Fitting a helical minibinder to CDP-paratose 2-epimerase

The site on this bacterial CDP-paratose 2-epimerase posed a problem of mixed chemistry. Nonpolar side chains from strands, loops and helices lay beside lysines and exposed backbone groups, and a binder had to cover the greasy surface without leaving polar atoms cut off from both water and partners.

Target sequence: MSENESIEIGNKINIYNNGLWSYKLETEQLIKSNIKKVFDFYATPKNLNLITPPFLNFKILGNFIDTTAEGMEFTYKLKLHKIPVFWKSRIEQWDPPNKFVDKQLFGPYLKWHHYHFFEAVGDLTKVIDIVYYTVPGGALIHKLFVKKDLINIFNYRKKSLDNIFN

Starting minibinder, 73 residues: SKEKLRKKAQELFDAAFDAYKQNPKDPIIKKYTREAMELYKQIGDFKIALFVVVIAISQYGPGFLDLLQEFLQ

Modelled complex:
Amino acid sequence: MSENESIEIGNKINIYNNGLWSYKLETEQLIKSNIKKVFDFYATPKNLNLITPPFLNFKILGNFIDTTAEGMEFTYKLKLHKIPVFWKSRIEQWDPPNKFVDKQLFGPYLKWHHYHFFEAVGDLTKVIDIVYYTVPGGALIHKLFVKKDLINIFNYRKKSLDNIFN
Amino acid sequence: SKEKLRKKAQELFDAAFDAYKQNPKDPIIKKYTREAMELYKQIGDFKIALFVVVIAISQYGPGFLDLLQEFLQ
Repeated sequence: MSENESIEIGNKINIYNNGLWSYKLETEQLIKSNIKKVFDFYATPKNLNLITPPFLNFKILGNFIDTTAEGMEFTYKLKLHKIPVFWKSRIEQWDPPNKFVDKQLFGPYLKWHHYHFFEAVGDLTKVIDIVYYTVPGGALIHKLFVKKDLINIFNYRKKSLDNIFN
Repeated sequence: SKEKLRKKAQELFDAAFDAYKQNPKDPIIKKYTREAMELYKQIGDFKIALFVVVIAISQYGPGFLDLLQEFLQ
């Protein structure tokens, strides 16, 4: 059986070592909506507020831009453990309705590269998140803060998407 | 009180970030970061004090690595 190569399989969040201080997070979710509606939800930057945990005090900074395109940059302010953090990201790839990729330009990680995949499954949509990230302080900081934070953030996102679409 | 000191530490970290936005090389950024770290240590929040240093290194660069050694003292 292939279960010995992953931490958790199924509807859970899987995190793997991926080199020096580096990790791969992957997870998936089935959403009861068609791929075009699901992708359009992600394509609206303000909708990030709806799927981000309230304790992060997440705020998108700058001018109102209701569209997303390859090369666009977004700046956010949030709190991690009540510590204010500035986060700037860029859309590296934009391939509606199937894929987009964002990358941290400035923020709490040494590296953050987030792949979003969307697959039609009949009238439903499978959303797949893959994140390659590098943690300052490596395994110690990952264990103390980052792993639990990421699990909580992505679980909140899943619950919010279920409430919005289901 | 511990809550008053936590609030002051948060204000210092906010002020460091505000200073960074004005001038990324302003030495006050490290000063405020150090003060926030020390306040969290003073009230016994050592995990948060460490997190302050780690976030500062990521946001402001490797010039803040000396704060990690100061945290350990």

All structures and binding outcomes were predicted by computation, and none was measured in an experiment. Each step mutated the parent sequence, meaning the best design up to that point, and was judged against it.

The first step, F51V, shrank binder Phe51 in helix 3, which lay against target Leu80, His81, Ile83 and Phe145. Computed binding hardly moved, and the parent sequence was kept. Valine retained all those partners except Leu80. Binder Gln59 lost a backbone hydrogen bond, but new contacts, such as binder Leu50 with target Phe145, may have offset the losses.

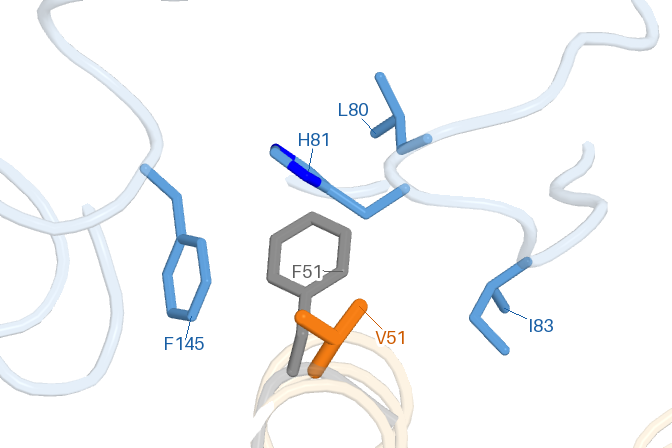
F51V beside target Leu80, His81, Ile83 and Phe145, with the old side chain gray, the new one orange and target residues blue. Throughout, dashed lines are the polar contacts of just the one model drawn; the description keeps to bonds found in a majority of the models.

I55F put a ring in place of binder Ile55, which met target Val85 and Pro108 from helix 3. This variant was expected to be a much weaker binder and was dropped. It could not be placed reliably on the target, perhaps because the ring needed more room than the site offered.

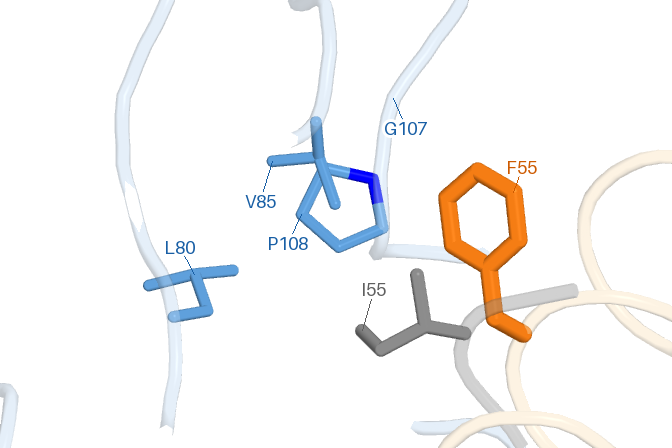
I55F with target Leu80, Val85, Gly107 and Pro108.

K47V replaced binder Lys47, a helix 3 residue resting on target Phe145. Computed binding went down, so lysine stayed. No dependable complex emerged, but a short, branched valine plausibly could not reach the ring as lysine's long hydrocarbon stem had.

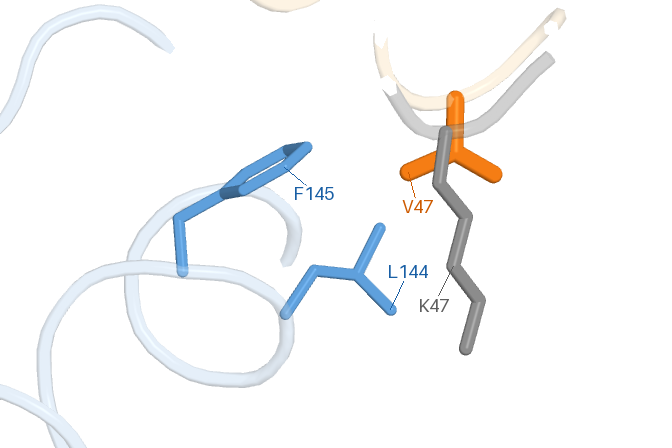
K47V near target Leu144 and Phe145.

Further along helix 3, S58Y changed binder Ser58, which hydrogen bonded to the backbone of target Pro108 and touched both that proline and Pro136. Computed binding fell steeply, and the mutation was discarded. The binding mode became uncertain, suggesting that tyrosine was too bulky to sit between these loops.

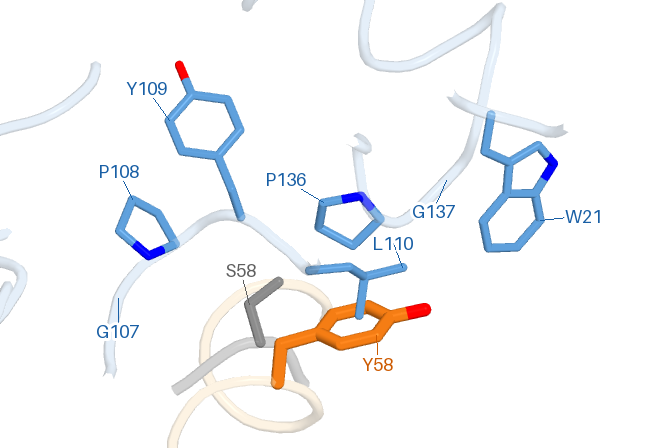
S58Y among target Trp21, Pro108, Tyr109 and Pro136.

V52L lengthened binder Val52, the helix 3 neighbor of target Ile83. The variant was expected to bind about as well as the parent sequence, which remained in place. Leucine met the same isoleucine, so its extra carbon apparently added little.

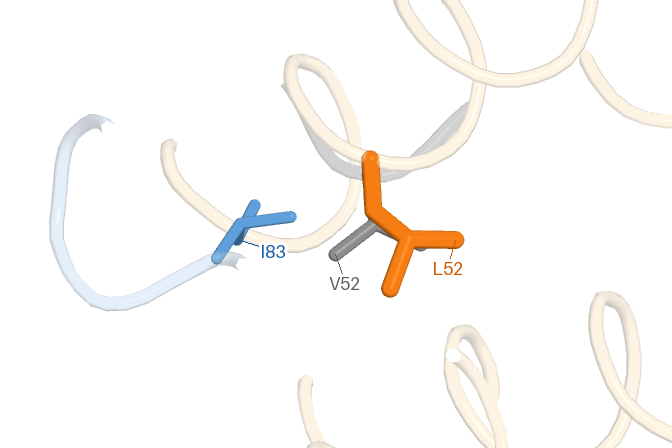
V52L next to target Ile83.

In helix 1, Y20E exchanged binder Tyr20, which leaned on target Phe106, for an acid. A weaker binder was predicted, and tyrosine was retained. Glutamate only grazed Phe106, and binder Gln10 lost contact with target Lys82. A charged side chain was probably a poor cover for the aromatic ring.

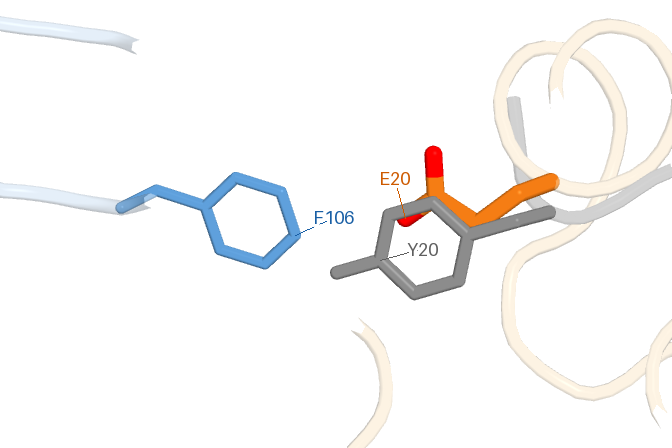
Y20E and target Phe106.

Y40M altered binder Tyr40 in helix 2, which just brushed target Ile83. Computed binding stayed level, and the mutation was not adopted. Methionine made no lasting contact with the target, implying that the original touch mattered little.

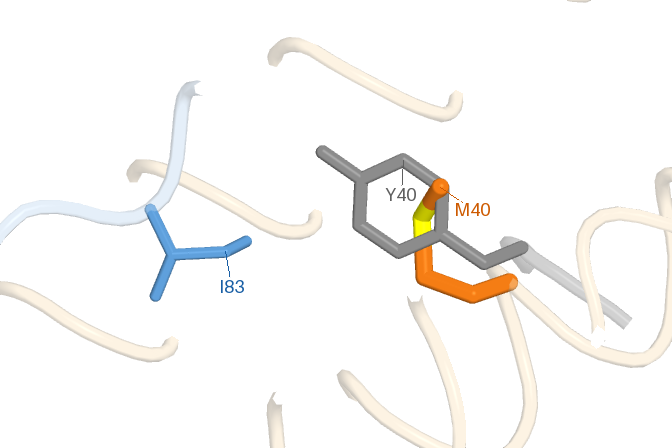
Y40M shown with target Ile83.

S58L returned to binder Ser58, with its hydrogen bond to target Pro108 and its contact with Pro136. The result was expected to be a far weaker binder, so serine remained. As with tyrosine, no trustworthy bound arrangement was found. Leucine likely crowded the loops while offering no polar group to their backbone.

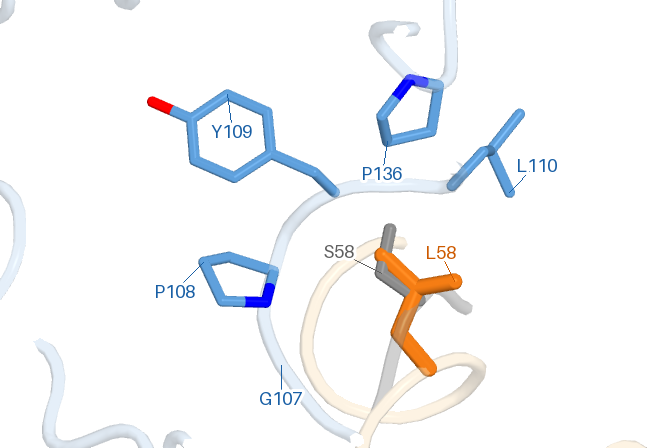
S58L amid target Gly107, Pro108, Tyr109, Leu110 and Pro136.

F13Y added a hydroxyl to binder Phe13, which covered target Ile83 and Pro84 from helix 1. Computed binding was essentially unchanged, and the parent sequence stood. Tyrosine kept both contacts. Binder Tyr20 and Lys21 now reached target Phe86, but Lys21 also neared the like charge of target Lys77, and binder Lys47 left target Phe145. These shifts may have cancelled out.

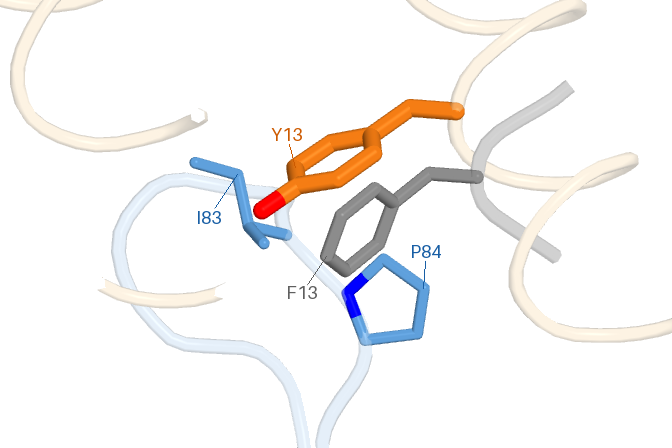
F13Y beside target Ile83 and Pro84.

Y40I put isoleucine in place of binder Tyr40, at the fringe of target Ile83. Computed binding dropped sharply, and the variant was set aside. Its placement was unreliable, and the faint original contact did not explain the loss. Since methionine was tolerated, isoleucine's branching next to the backbone may have disturbed helix 2 or its packing within the binder.

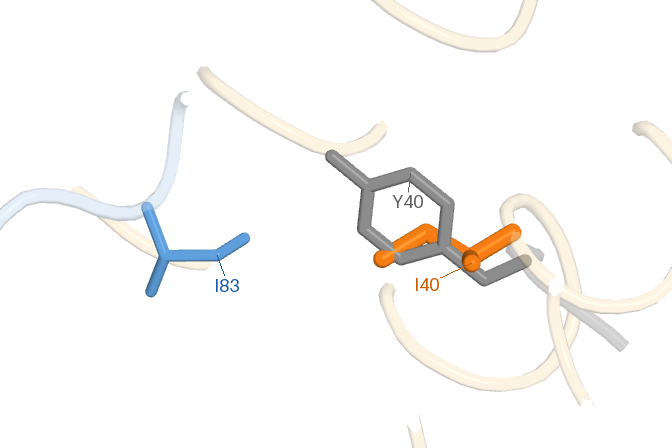
Y40I laid onto the pose of the parent sequence, with target Ile83.

K21A trimmed binder Lys21 in helix 1, which had no persistent partner on the target. Computed binding went up greatly, and this variant became the parent sequence. Ala21 settled against target Phe86, while binder Ile48 replaced Lys47 on target Phe145. Alanine favors helices, and it probably allowed a close approach to the ring while removing a positive charge from the vicinity of target Lys77.

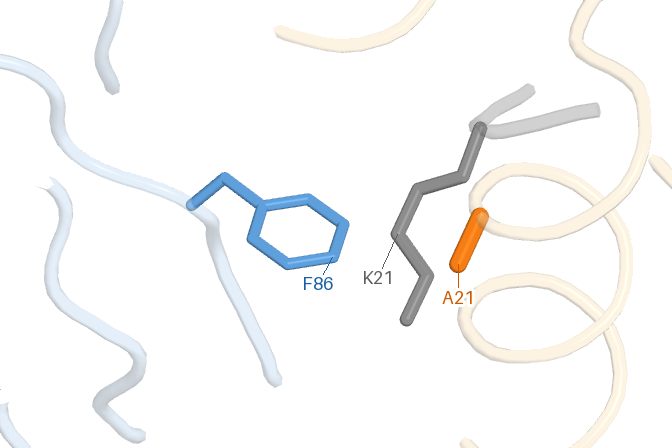
K21A with target Phe86.

On that background, I55Y changed binder Ile55, which now rested on target Ile83. A much weaker binder was expected, and isoleucine was kept. The variant had no well-defined position on the target. Together with the phenylalanine result, this pointed to a space too tight for an aromatic ring.

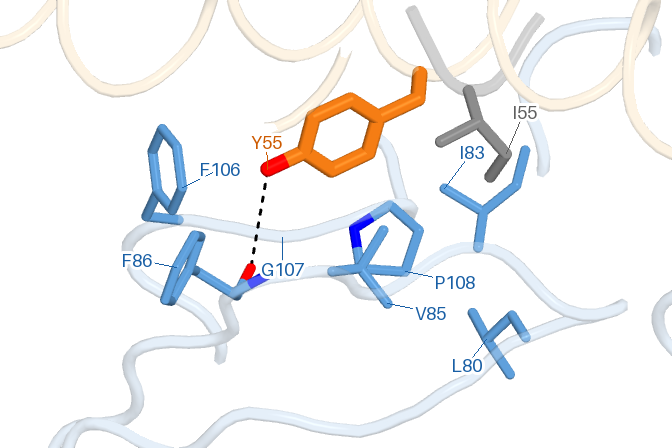
I55Y among target Leu80, Ile83, Val85, Phe106 and Pro108.

F51L gave an aliphatic side chain to binder position 51, where phenylalanine touched target Leu80, His81, Ile83, Ile141 and Phe145. Computed binding rose, and the mutation joined K21A in the parent sequence. Leucine held only His81, Ile83 and Phe145, but binder Lys47, Ile48 and Ile55 gained contacts with target Phe145, His81 and Leu80, respectively. Removing the rigid ring seemed to let the rest of helix 3 seat better.

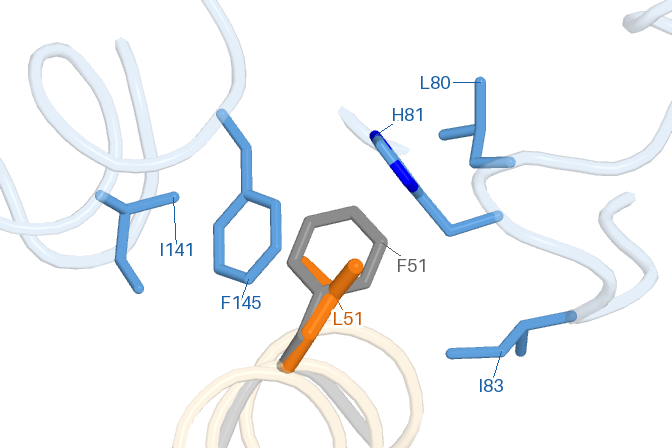
F51L with target Leu80, His81, Ile83, Ile141 and Phe145.

L51V then shortened binder Leu51, the partner of target His81, Ile83 and Phe145. Computed binding went down a long way, so leucine stayed. Valine missed His81, binder Lys47 lost target Leu144, and binder Ile48 lost target Phe145. Valine had matched phenylalanine in the starting design, so its cost apparently depended on context, with leucine's reach mattering in this arrangement of the interface.

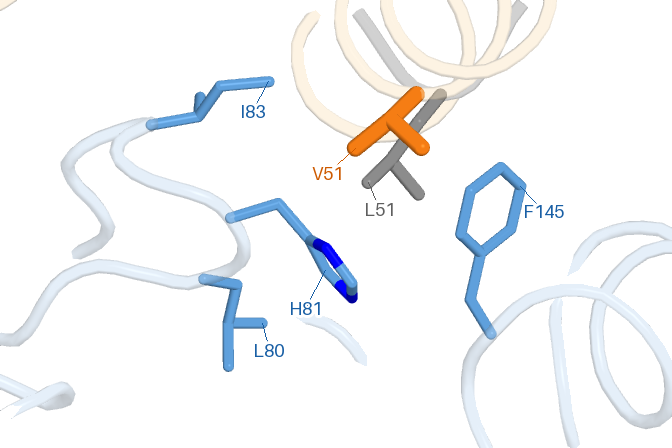
L51V near target Leu80, His81, Ile83 and Phe145.

Q10E placed a negative charge at binder Gln10, which lay along target Lys82 from helix 1. No real change in binding was predicted, and the parent sequence was retained. Glutamate touched the lysine without forming a salt bridge, and binder Val52 slipped off target Ile83. Neighboring opposite charges may gain little when water already solvates them well.

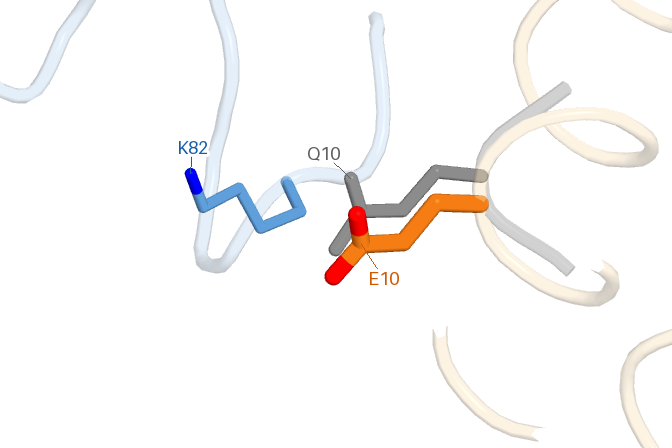
Q10E next to target Lys82.

Q59V removed the amide of binder Gln59 in helix 3, a residue that contacted target Val85 and Phe106 and hydrogen bonded to the backbone of Phe86. The variant was expected to be a far weaker binder and was not kept. Valine reached only target Gly107, and binder Asp14 lost its salt bridge to target Lys79. Although binder Ser58 regained a hydrogen bond to target Pro108, this apparently could not make up for glutamine's length and polar tip.

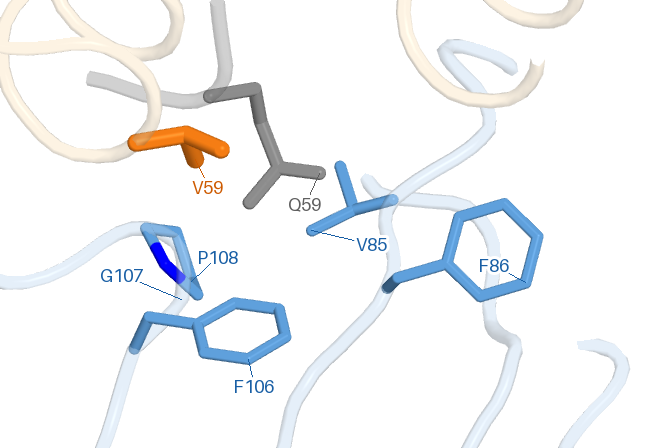
Q59V with target Val85, Phe86, Phe106 and Gly107.

The next step combined Q10I and F13N in helix 1, where binder Gln10 touched target Lys82 and binder Phe13 covered target Ile83 and Pro84. The double mutant was expected to be a stronger binder, and both mutations entered the parent sequence. Ile10 stayed on Lys82, possibly suiting its hydrocarbon stem, while Asn13 only skimmed Ile83 and Pro84. These contacts did not clearly explain the gain, and neither mutation could be credited alone.

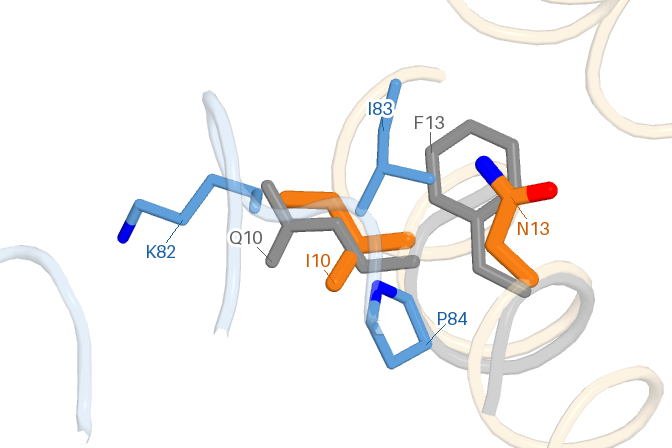
Q10I and F13N beside target Lys82, Ile83 and Pro84.

S58D introduced an acid at binder Ser58, which by then touched target Pro108 without a hydrogen bond. Computed binding held steady, and serine was kept. Aspartate preserved the proline contact, suggesting that a short polar residue could fit where leucine and tyrosine, in the starting design, had not.

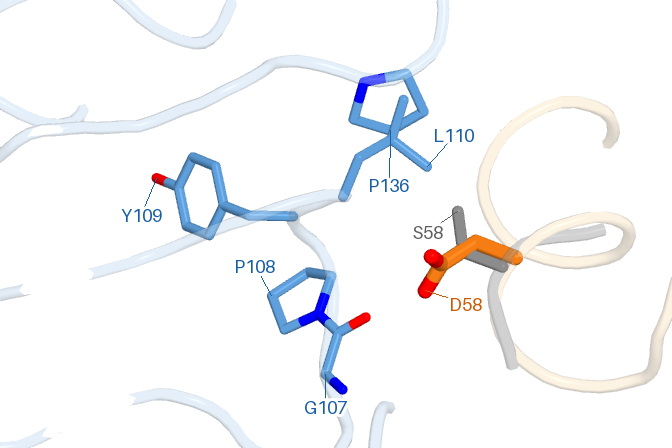
S58D among target Gly107, Pro108, Tyr109, Leu110 and Pro136.

D14E and K47E were made together, at binder Asp14, salt bridged to target Lys79, and binder Lys47, lying across target Leu144 and Phe145. The pair left computed binding about where it was, and neither was carried forward. Glu14 paired with target Lys77 as well as Lys79 and touched Pro84, while Glu47 kept both nonpolar partners, presumably through its stem. The added salt bridge may have been worth little, or the mutations may have offset each other.

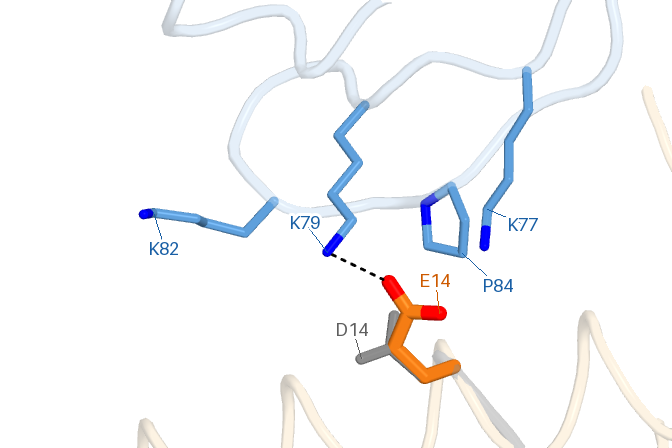
D14E with target Lys77, Lys79, Lys82 and Pro84.

The best design overall carried Q10I, F13N, K21A and F51L. Its interface was predicted with confidence, and it was expected to be a much stronger binder than the starting design.

Final sequence: SKEKLRKKAIELNDAAFDAYAQNPKDPIIKKYTREAMELYKQIGDFKIALLVVVIAISQYGPGFLDLLQEFLQ

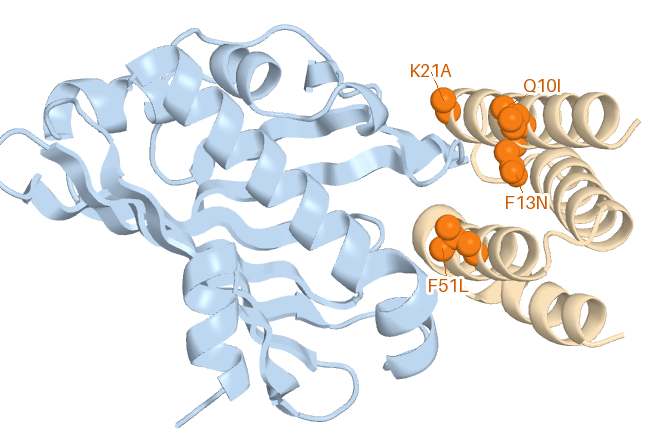
The whole final complex, with the target pale blue, the binder pale orange and side chains that differ from the start as orange spheres.

For this target, the predictions favored a largely aliphatic face on binder helix 3. Ile48, Leu50, Leu51, Val52, Val54 and Ile55 covered the target surface around Leu80, His81, Ile83, Val85, Pro136, Ile141 and Phe145. Leucine did best at position 51, and isoleucine was strongly preferred to aromatic rings at 55. At the ends of this face, the favored residues were one with a long stem at 47, a small polar one at 58, and glutamine at 59 to reach the backbone of target Phe86.

On binder helix 1, the predictions favored alanine over lysine at 21, where it joined binder Phe17 against target Phe86. They also favored Ile10 and Asn13 as a pair, and accommodated either acid at 14 opposite target Lys79. The changes to avoid in the binder were bulk at 55 or 58, valine at 47 or 59 or in place of Leu51, glutamate at 20, and isoleucine at 40. Across the series, computed binding appeared to depend more on side chains that fitted the available space than on larger rings or added charges.